Side-chain edits to a minibinder against parathion hydrolase

The binder covered a largely hydrophobic surface of bacterial parathion hydrolase, formed by two neighbouring stretches of helix and loop. All structures and outcomes here were computed predictions, and real binding may differ.

Target sequence: MQTRRVVLKSAAAAGTLLGGLAGCASVAGSIGTGDRINTVRGPITISEAGFTLTHEHICGSSAGFLRAWPEFFGSRKALAEKAVRGLRRARAAGVRTIVDVSTFDIGRDVSLLAEVSRAADVHIVAATGLWFDPPLSMRLRSVEELTQFFLREIQYGIEDTGIRAGIIKVATTGKATPFQELVLKAAARASLATGVPVTTHTAASQRDGEQQAAIFESEGLSPSRVCIGHSDDTDDLSYLTALAARGYLIGLDHIPHSAIGLEDNASASALLGIRSWQTRALLIKALIDQGYMKQILVSNDWLFGFSSYVTNIMDVMDRVNPDGMAFIPLRVIPFLREKGVPQETLAGITVTNPARFLSPTLRAS

Starting binder sequence: MSEPQLKMPPSEVARRFNALAKEAVEKGSVALALKLYQHIYSSPKLRRILRDHGIDPEKLMEQFKKVM

Backbone model:
């Protein structure tokens, strides 16, 4: 009965493990030595990251979708141009870096990410991991095979591009399926081997973060390497503070997906759990007031292309939120200042916290 | 995308959902139509509840598309 003695104990000595798992020691600085963050344009220093949105997408689709059917988005060129315009608006509002949490099964196109990053002069951190739409070829893999896939994308490069992932994205949608448990374990093992952080999708109303935390801790992953995402989808402050007290980062990253324009619709709130963006943003202040400002990450979870729902879904969403990916700096930050949050605290949340989280070295604060 | 947490009887869910659907169409609310569409689209359980109570989810989705 020795199932728990698997050698992740050696992963706790992170510097020595890098050579053991991937055949790749971080001796040449190619993986996160010191203060560097891998981006689609190569590594940057922590000081270069600036104002960072930690949970975004350029395009949300499925594995292979954009390559197979670019006309769905008008054209690849049209999608890239829209993304560049949106990123330039975010940059004009102060954003310097976004984390694109699109995994293989969200249809990540890392060459597109590099193209739009250069054109807009916004750093983009690419993701490895798996979301909740993996193809059969992924769903048949063992935890060891999934770990090797994540390590490949972090240490060797994504596809044939040499671009390295700087974050691991995983997901549950309620109680984790057996396969989702393997993905979470593989993410923990890849993070232990590389120092690259993990960020999650949750069904926050079901308190997914509790099970996710238990799985990560069972693998020995430090809470400081984990962001529990979509946490503004719940009003359960005690759930959020319990996770923050254990050292987890809290991703308040869905804020404009509140029903902008439905702020006073009590019937929708009661039936569907729809809450105003102001209510979601006040969770940021609530966590600050409880002493957890260092655990807070904020984002929009916005996109420029999206293949779910109706074909024109991004046109509809852009009408509901015309600020798009700039919503955090243009609406949420000023709102929090009006509520009395000091500017240095907001800089801590938007600059300092993301830089510390994204650094692949384990610099717990 | 999680399914709605349905803490009430299915008949009450169906009635309240249908009332919101009428509101979205009558007021031309893009934001409400989008949210209702996303919930029907993403929830087989919700679609079954609606059908069991005489509400055609595909017809509602077509109505929302006209608002959107």
């Amino acid at each position: 009965m020795q199932t728990r003695r698997v050698v992740l104990k050696s992963a706790a000595a992170a510097g020595t493990l890098l050579g053991g798992l991937a055949g790749c020691a971080s001796v040449a600085g190619s993986i996160g030595t010191g203060d560097r963050i891998n981006t689609v344009r190569g590594p940057i220093t922590i000081s270069e990251a600036g104002f960072t949105l930690t949970h975004e997408h350029i395009c949300g689709s499925s594995a292979g979708f954009l390559r197979a059917w670019p006309e769905f988005f008008g054209s690849r060129k049209a999608l890239a141009e829209k993304a560049v315009r949106g990123l330039r608006r975010a940059r004009a509002a102060g954003v310097r870096t976004i984390v694109d949490v699109s995994t293989f099964d969200i249809g990540r196109d890392v060459s597109l990410l590099a193209e739009v990053s250069r054109a807009a002069d916004v750093h983009i951190v690419a993701a490895t991991g798996l979301w909740f739409d993996p193809p059969l070829s992924m769903r048949l893999r063992s935890v060891e095979e999934l770990t090797q896939f994540f390590l490949r994308e972090i240490q060797y490069g994504i596809e044939d591009t040499g671009i390295r992932a700087g974050i691991i994205k995983v997901a549950t949608t309620g109680k984790a399926t057996p396969f989702q448990e393997l993905v979470l374990k593989a993410a923990a093992r890849a993070s232990l081997a590389t120092g690259v952080p993990v960020t999650t999708h949750t069904a926050a109303s079901q308190r997914d973060g509790e099970q996710q935390a238990a799985i990560f801790e069972s693998e020995g992953l430090s809470p400081s390497r984990v962001c529990i995402g979509h946490s503004d989808d719940t009003d359960d402050l005690s759930y959020l503070t319990a996770l923050a007290a254990r050292g987890y980062l809290i991703g308040l990253d869905h804020i404009p997906h509140s029903a902008i324009g439905l702020e006073d619709n009590a019937s929708a709130s009661a039936l569907l759990g729809i809450r105003s963006w102001q209510t979601r943003a006040l969770l940021i202040k609530a966590l600050i007031d409880q002493g957890y400002m260092k655990q807070i990450l904020v984002s929009n979870d916005w996109l420029f292309g999206f293949s779910s729902y109706v074909t024109n879904i991004m046109d509809v969403m852009d009408r509901v939120n015309p600020d798009g990916m700039a919503f955090i700096p243009l609406r949420v930050i000023p709102f929090l200042r009006e509520k009395g949050v000091p500017q240095e605290t907001l800089a801590g949340i938007t600059v300092t916290n993301p830089a510390r989280f994204l650094s692949p070295t384990l610099r717990a604060s | 995308m999680s399914e709605p947490q349905l803490k009430m009887p299915p008949s009450e869910v169906a009635r309240r959902f249908n009332a919101l659907a009428k509101e979205a169409v009558e007021k031309g609310s893009v934001a409400l139509a989008l949210k209702l569409y996303q919930h029907i689209y993403s929830s087989p359980k919700l679609r079954r509840i609606l059908r069991d109570h005489g509400i055609d989810p595909e017809k509602l989705m077509e109505q929302f598309k006209k608002v959107m």

In the 68-residue binder, the opening loop and helix 1 lay against target Leu271. Helix 2 spanned both stretches, meeting target Leu262 and Leu272 on one side and Tyr309, Val310 and Val316 on the other. Throughout, residues numbered above 200 belong to the target and the rest to the binder. Each candidate was compared with its parent, the best design up to that point.

The first candidate changed leucine 6 to phenylalanine and proline 44 to lysine, and scored above the parent. In the opening loop, Phe6 reached target Leu271, whereas leucine had made no stable contact. Binder Val13 also gained Leu271, while Leu20 lost it. Position 44, in helix 3, had no steady contact either way, so the ring was the more visible explanation, though it was not tested alone. Both edits were kept.

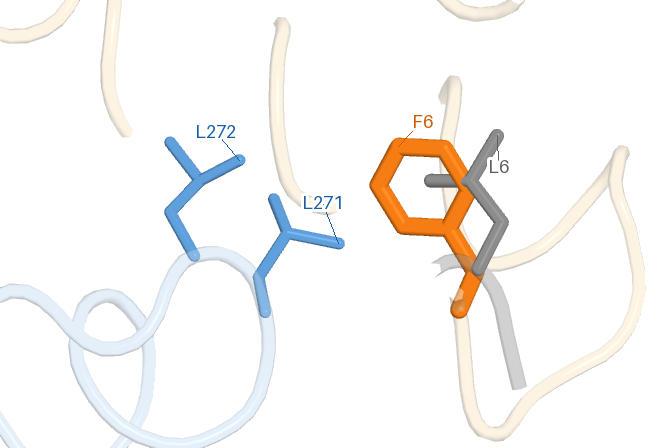
Leucine 6 to phenylalanine near Leu271 and Leu272, with the old side chain gray, the new one orange and target residues blue. Throughout, dashed lines are the polar contacts of just the one model drawn; only those that persist from model to model count as bonds in the text.

Changing lysine 35 to tryptophan and histidine 39 to valine, both in helix 2, put the candidate far below the parent. Tryptophan lay against target Ser258, Leu262 and Ile274 but gave up lysine's hydrogen bond to the His257 backbone, while Val39 still touched Leu272. Losing that bond may have outweighed the added packing.

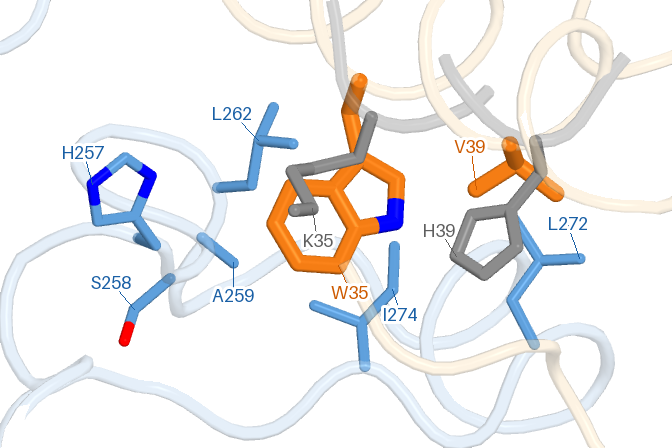
Lysine 35 to tryptophan and histidine 39 to valine, with target His257, Ser258, Leu262, Leu272 and Ile274.

Methionine 8 to phenylalanine, in the opening loop, scored above the parent and was carried forward. Methionine had touched only target Leu271, whereas the ring covered Ala270 too, plausibly a better fit to this nonpolar patch.

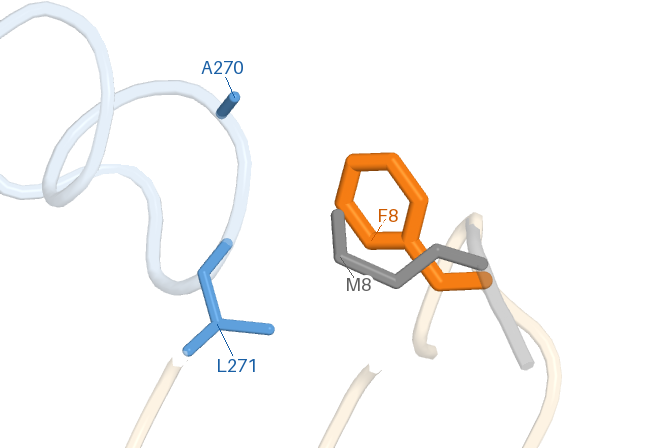
Methionine 8 to phenylalanine beside target Ala270 and Leu271.

A candidate pairing phenylalanine 8 to methionine with isoleucine 40 to alanine fell below the parent. The reversal surrendered target Ala270, consistent with the preceding result. Position 40, in helix 2, had no lasting target contact, and any effect of its own could not be separated.

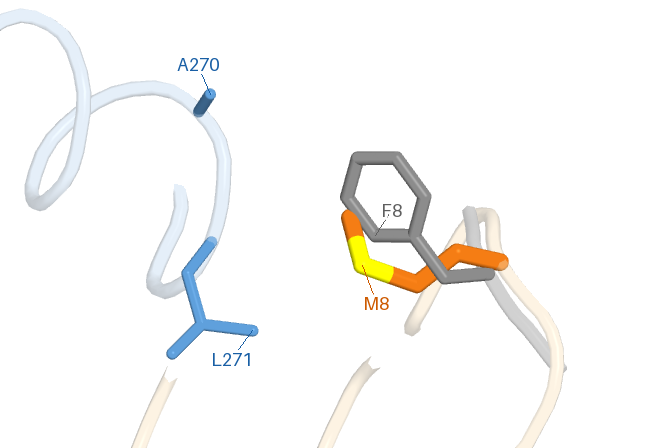
Phenylalanine 8 to methionine near target Ala270 and Leu271, with the old binder overlaid on the new pose.

Together, glutamate 23 to threonine, leucine 32 to tyrosine and leucine 34 to tyrosine scored above the parent. In helix 2, Tyr32 kept target Leu262, added Ala268 and Ile274, and hydrogen-bonded to the backbone of Glu263 and Asn265. Tyr34 extended a contact with Val316 to Ile313, Met317 and Val320. Thr23, in helix 1, lost glutamate's hydrogen bond to Asn265. The broad rings probably compensated, although individual contributions were unresolved. All three edits were kept.

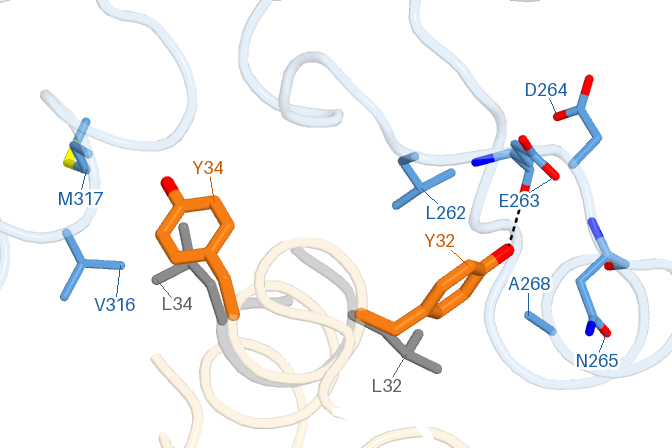
Leucine 32 to tyrosine and leucine 34 to tyrosine, with target Leu262, Glu263, Asn265, Val316 and Met317.

The next candidate combined phenylalanine 17 to valine, alanine 31 to tyrosine and tyrosine 32 to aspartate, and scored far below the parent. It could not be placed reliably on the target, so no contacts were available to explain the drop.

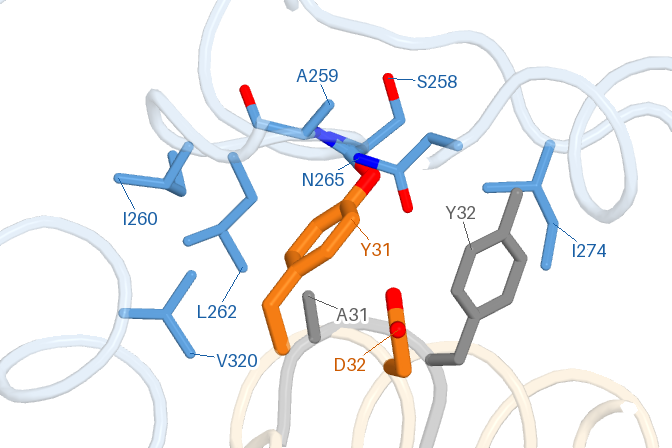
Alanine 31 to tyrosine and tyrosine 32 to aspartate, with target Ala259, Leu262, Asn265 and Val320.

Tyrosine 32 to leucine, tyrosine 34 to leucine and histidine 39 to phenylalanine jointly landed far below the parent. Leu32 held only target Leu262, without the backbone hydrogen bonds, and Leu34 lost Ile313 and Val320. Phe39 kept histidine's partners, Leu272 and Ile274, making the missing tyrosines the likelier cause.

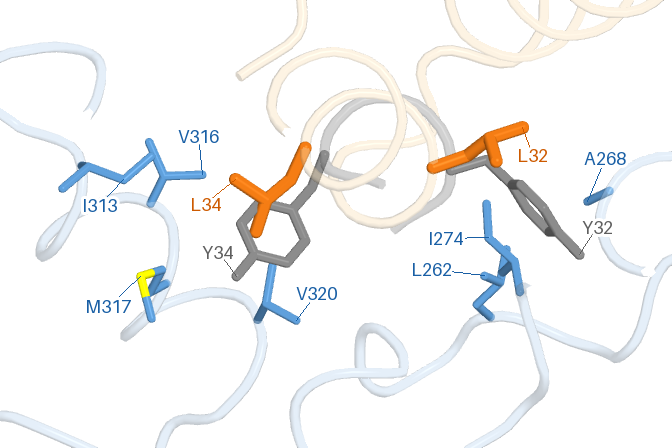
Tyrosine 32 to leucine and tyrosine 34 to leucine, with target Leu262, Ile274, Ile313 and Val320.

With phenylalanine 8 to valine, the candidate scored about level with the parent, which was retained. Valine lost target Ala270 and only grazed Leu271, and binder Arg16 lost Leu271. The contacts did not explain why valine was tolerated when methionine had scored lower.

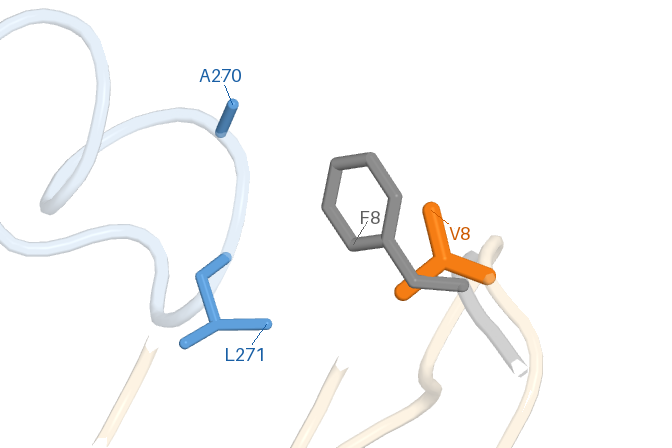
Phenylalanine 8 to valine beside target Ala270 and Leu271.

Serine 2 to alanine, leucine 20 to glutamine and tyrosine 37 to methionine together scored far below the parent. No dependable pose emerged. In the parent, Leu20 had rested on target Ser267 and Ala268 and Tyr37 on Val310, while Ser2 had brushed Ala203 and Gln206, but no single edit could be blamed.

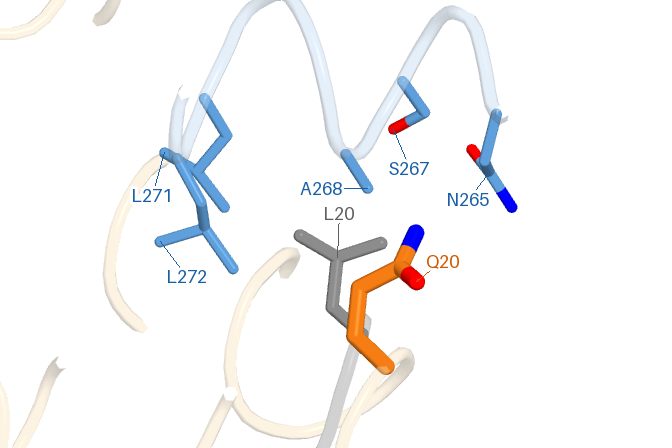
Leucine 20 to glutamine near target Ser267, Ala268 and Leu271.

On its own, phenylalanine 17 to valine in helix 1 came in below the parent. The shorter side chain kept target Leu271 but no longer reached Leu272, and binder Arg16 and Leu20 lost Leu271 and Ser267, respectively. A large hydrophobic group appeared useful for bridging the two target leucines.

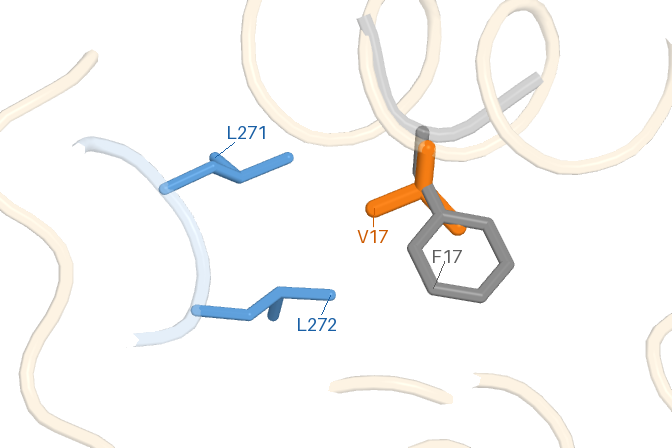
Phenylalanine 17 to valine beside target Leu271 and Leu272.

The candidate carrying lysine 7 to leucine and tyrosine 32 to histidine scored far below the parent. His32 preserved the contact with target Leu262 and the bond to the Glu263 backbone, but lost Asn265, Ala268 and Ile274, suggesting that the smaller ring could not span the site. In the opening loop, position 7 gave up only a faint contact with Ala270.

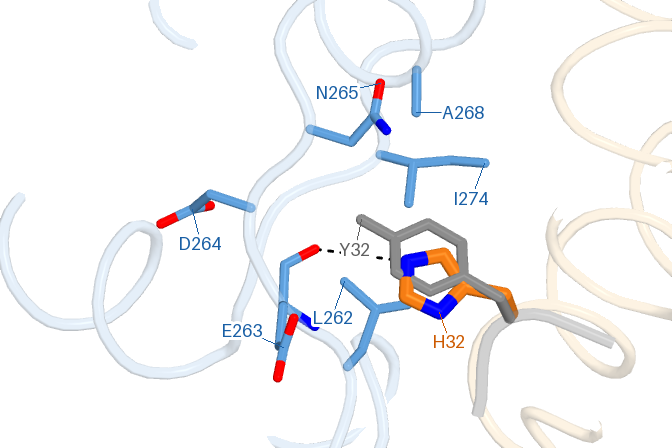
Tyrosine 32 to histidine among target Leu262, Glu263, Asn265, Ala268 and Ile274.

Leucine 20 to glutamate, in helix 1, dropped the candidate far below the parent. Glutamate hydrogen-bonded to target Ser267 and still touched Ala268, but binder Tyr32 lost Ile274 and its bond to Asn265. Partly burying a charge and disturbing Tyr32 probably cost more than the new bond returned.

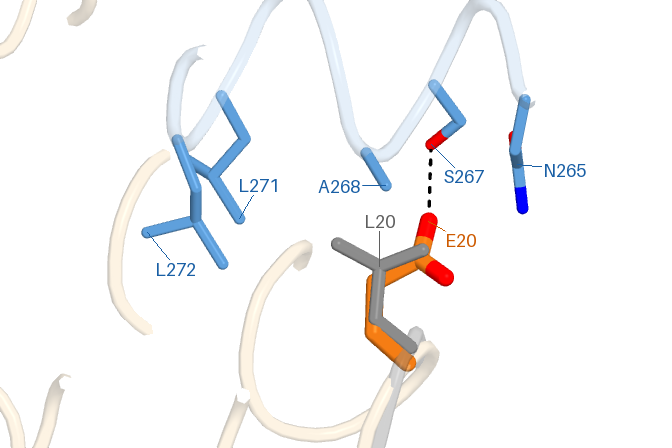
Leucine 20 to glutamate near target Asn265, Ser267 and Ala268.

Combining phenylalanine 8 to leucine, phenylalanine 17 to isoleucine and tyrosine 34 to glutamine gave a candidate far below the parent. Leu8 lost target Ala270, Ile17 kept both leucines, and Gln34 retained only Val316. Binder Tyr32 also lost its bond to Asn265. Since position 8 had tolerated valine, polar glutamine on a hydrophobic patch was a plausible cause.

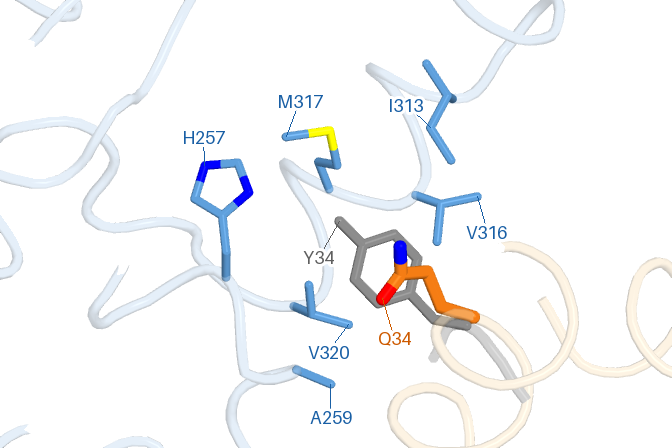
Tyrosine 34 to glutamine with target Ile313, Val316, Met317 and Val320.

Leucine 20 to phenylalanine with histidine 39 to arginine scored far below the parent. Phe20 added target Asn265 and Leu271, while Arg39 lost Ile274 but hydrogen-bonded to the Leu272 backbone. These contacts, mostly gains, did not account for the result.

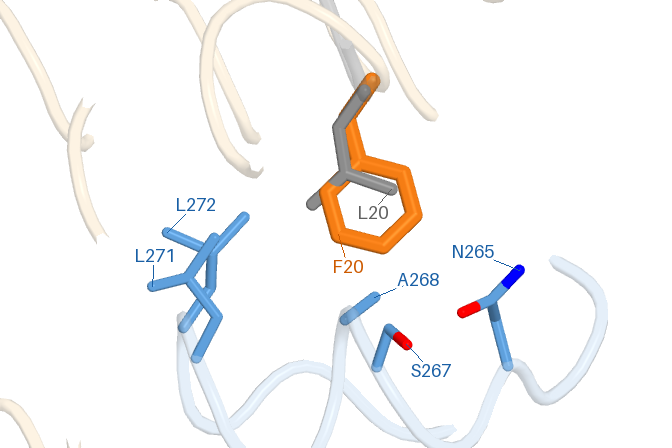
Leucine 20 to phenylalanine near target Asn265, Ser267, Ala268 and Leu271.

Another candidate changed leucine 20 to tyrosine and tyrosine 32 to isoleucine, and fell far below the parent. Both replaced residues had touched target Ala268, but the new pose was too uncertain to interpret.

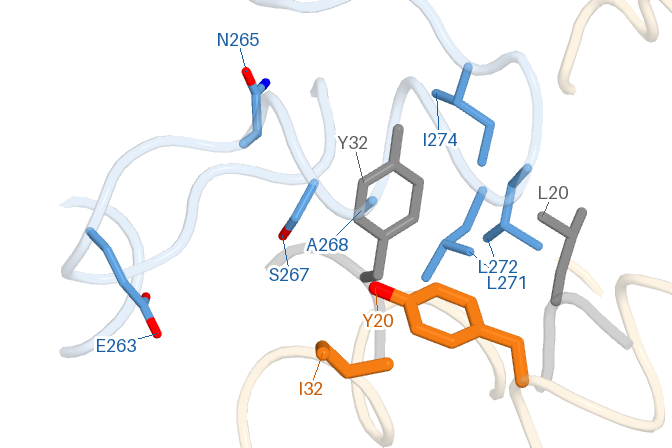
Leucine 20 to tyrosine and tyrosine 32 to isoleucine, with target Glu263, Asn265, Ser267 and Ala268.

As a single edit, tyrosine 32 to valine scored far below the parent. Valine touched only target Leu262, losing Ala268, Ile274 and the backbone hydrogen bonds, and binder Tyr34 slipped off Val320. This isolated the importance of Tyr32, which probably came from combining a long aromatic side chain with a hydroxyl.

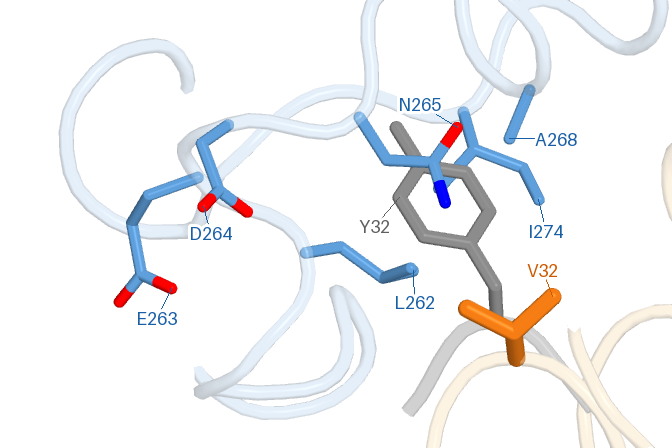
Tyrosine 32 to valine among target Leu262, Glu263, Asn265, Ala268 and Ile274.

Alanine 31 to leucine, in helix 2, left the candidate far below the parent. Leucine kept target Leu262 and gained Val320, but on the binder Tyr34 lost Val320, Tyr32 its bond to Asn265, and Lys35 its contact with Ser258. The extra bulk seemed to displace its neighbours.

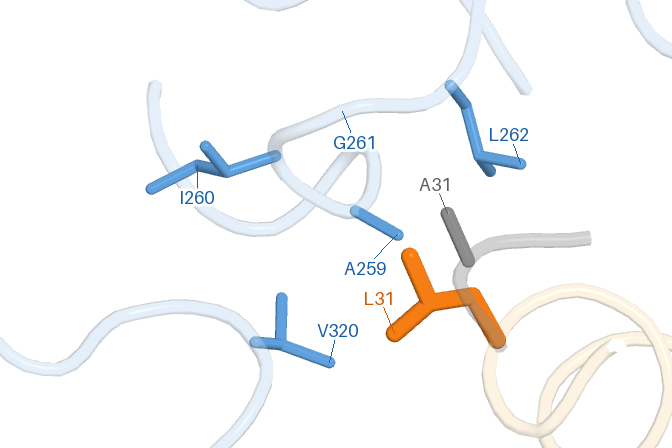
Alanine 31 to leucine near target Ala259, Leu262 and Val320.

The best design was the fifth candidate, which scored far above the start and had a confidently predicted interface. It carried leucine 6 to phenylalanine, methionine 8 to phenylalanine, glutamate 23 to threonine, leucine 32 to tyrosine, leucine 34 to tyrosine and proline 44 to lysine.

Final binder sequence: MSEPQFKFPPSEVARRFNALAKTAVEKGSVAYAYKLYQHIYSSKKLRRILRDHGIDPEKLMEQFKKVM

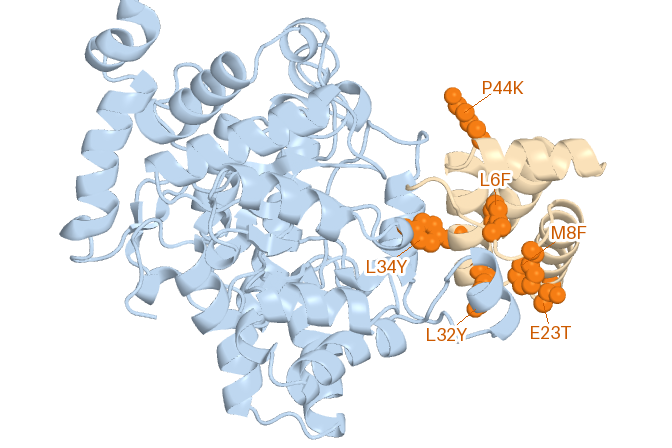
The final complex, with the target pale blue, the binder pale orange and side chains that differ from the start as orange spheres.

Overall, the predictions favored hydrophobic cover of both target stretches, supported by hydrogen bonds to the target backbone. Single edits gave the clearest preferences: tyrosine at binder position 32 against the loop from Leu262 to Asn265, a small alanine at 31, leucine over glutamate at 20, and phenylalanine at 17 across Leu271 and Leu272. Combined edits suggested, less firmly, phenylalanine at 6 on Leu271, tyrosine at 34 on the patch around Val316, and lysine at 35 for the His257 backbone. Position 8 accepted phenylalanine or valine. The predictions disfavored shrinking 17 or 32, enlarging 31 and placing a negative charge at 20, even where the replacement made a new contact.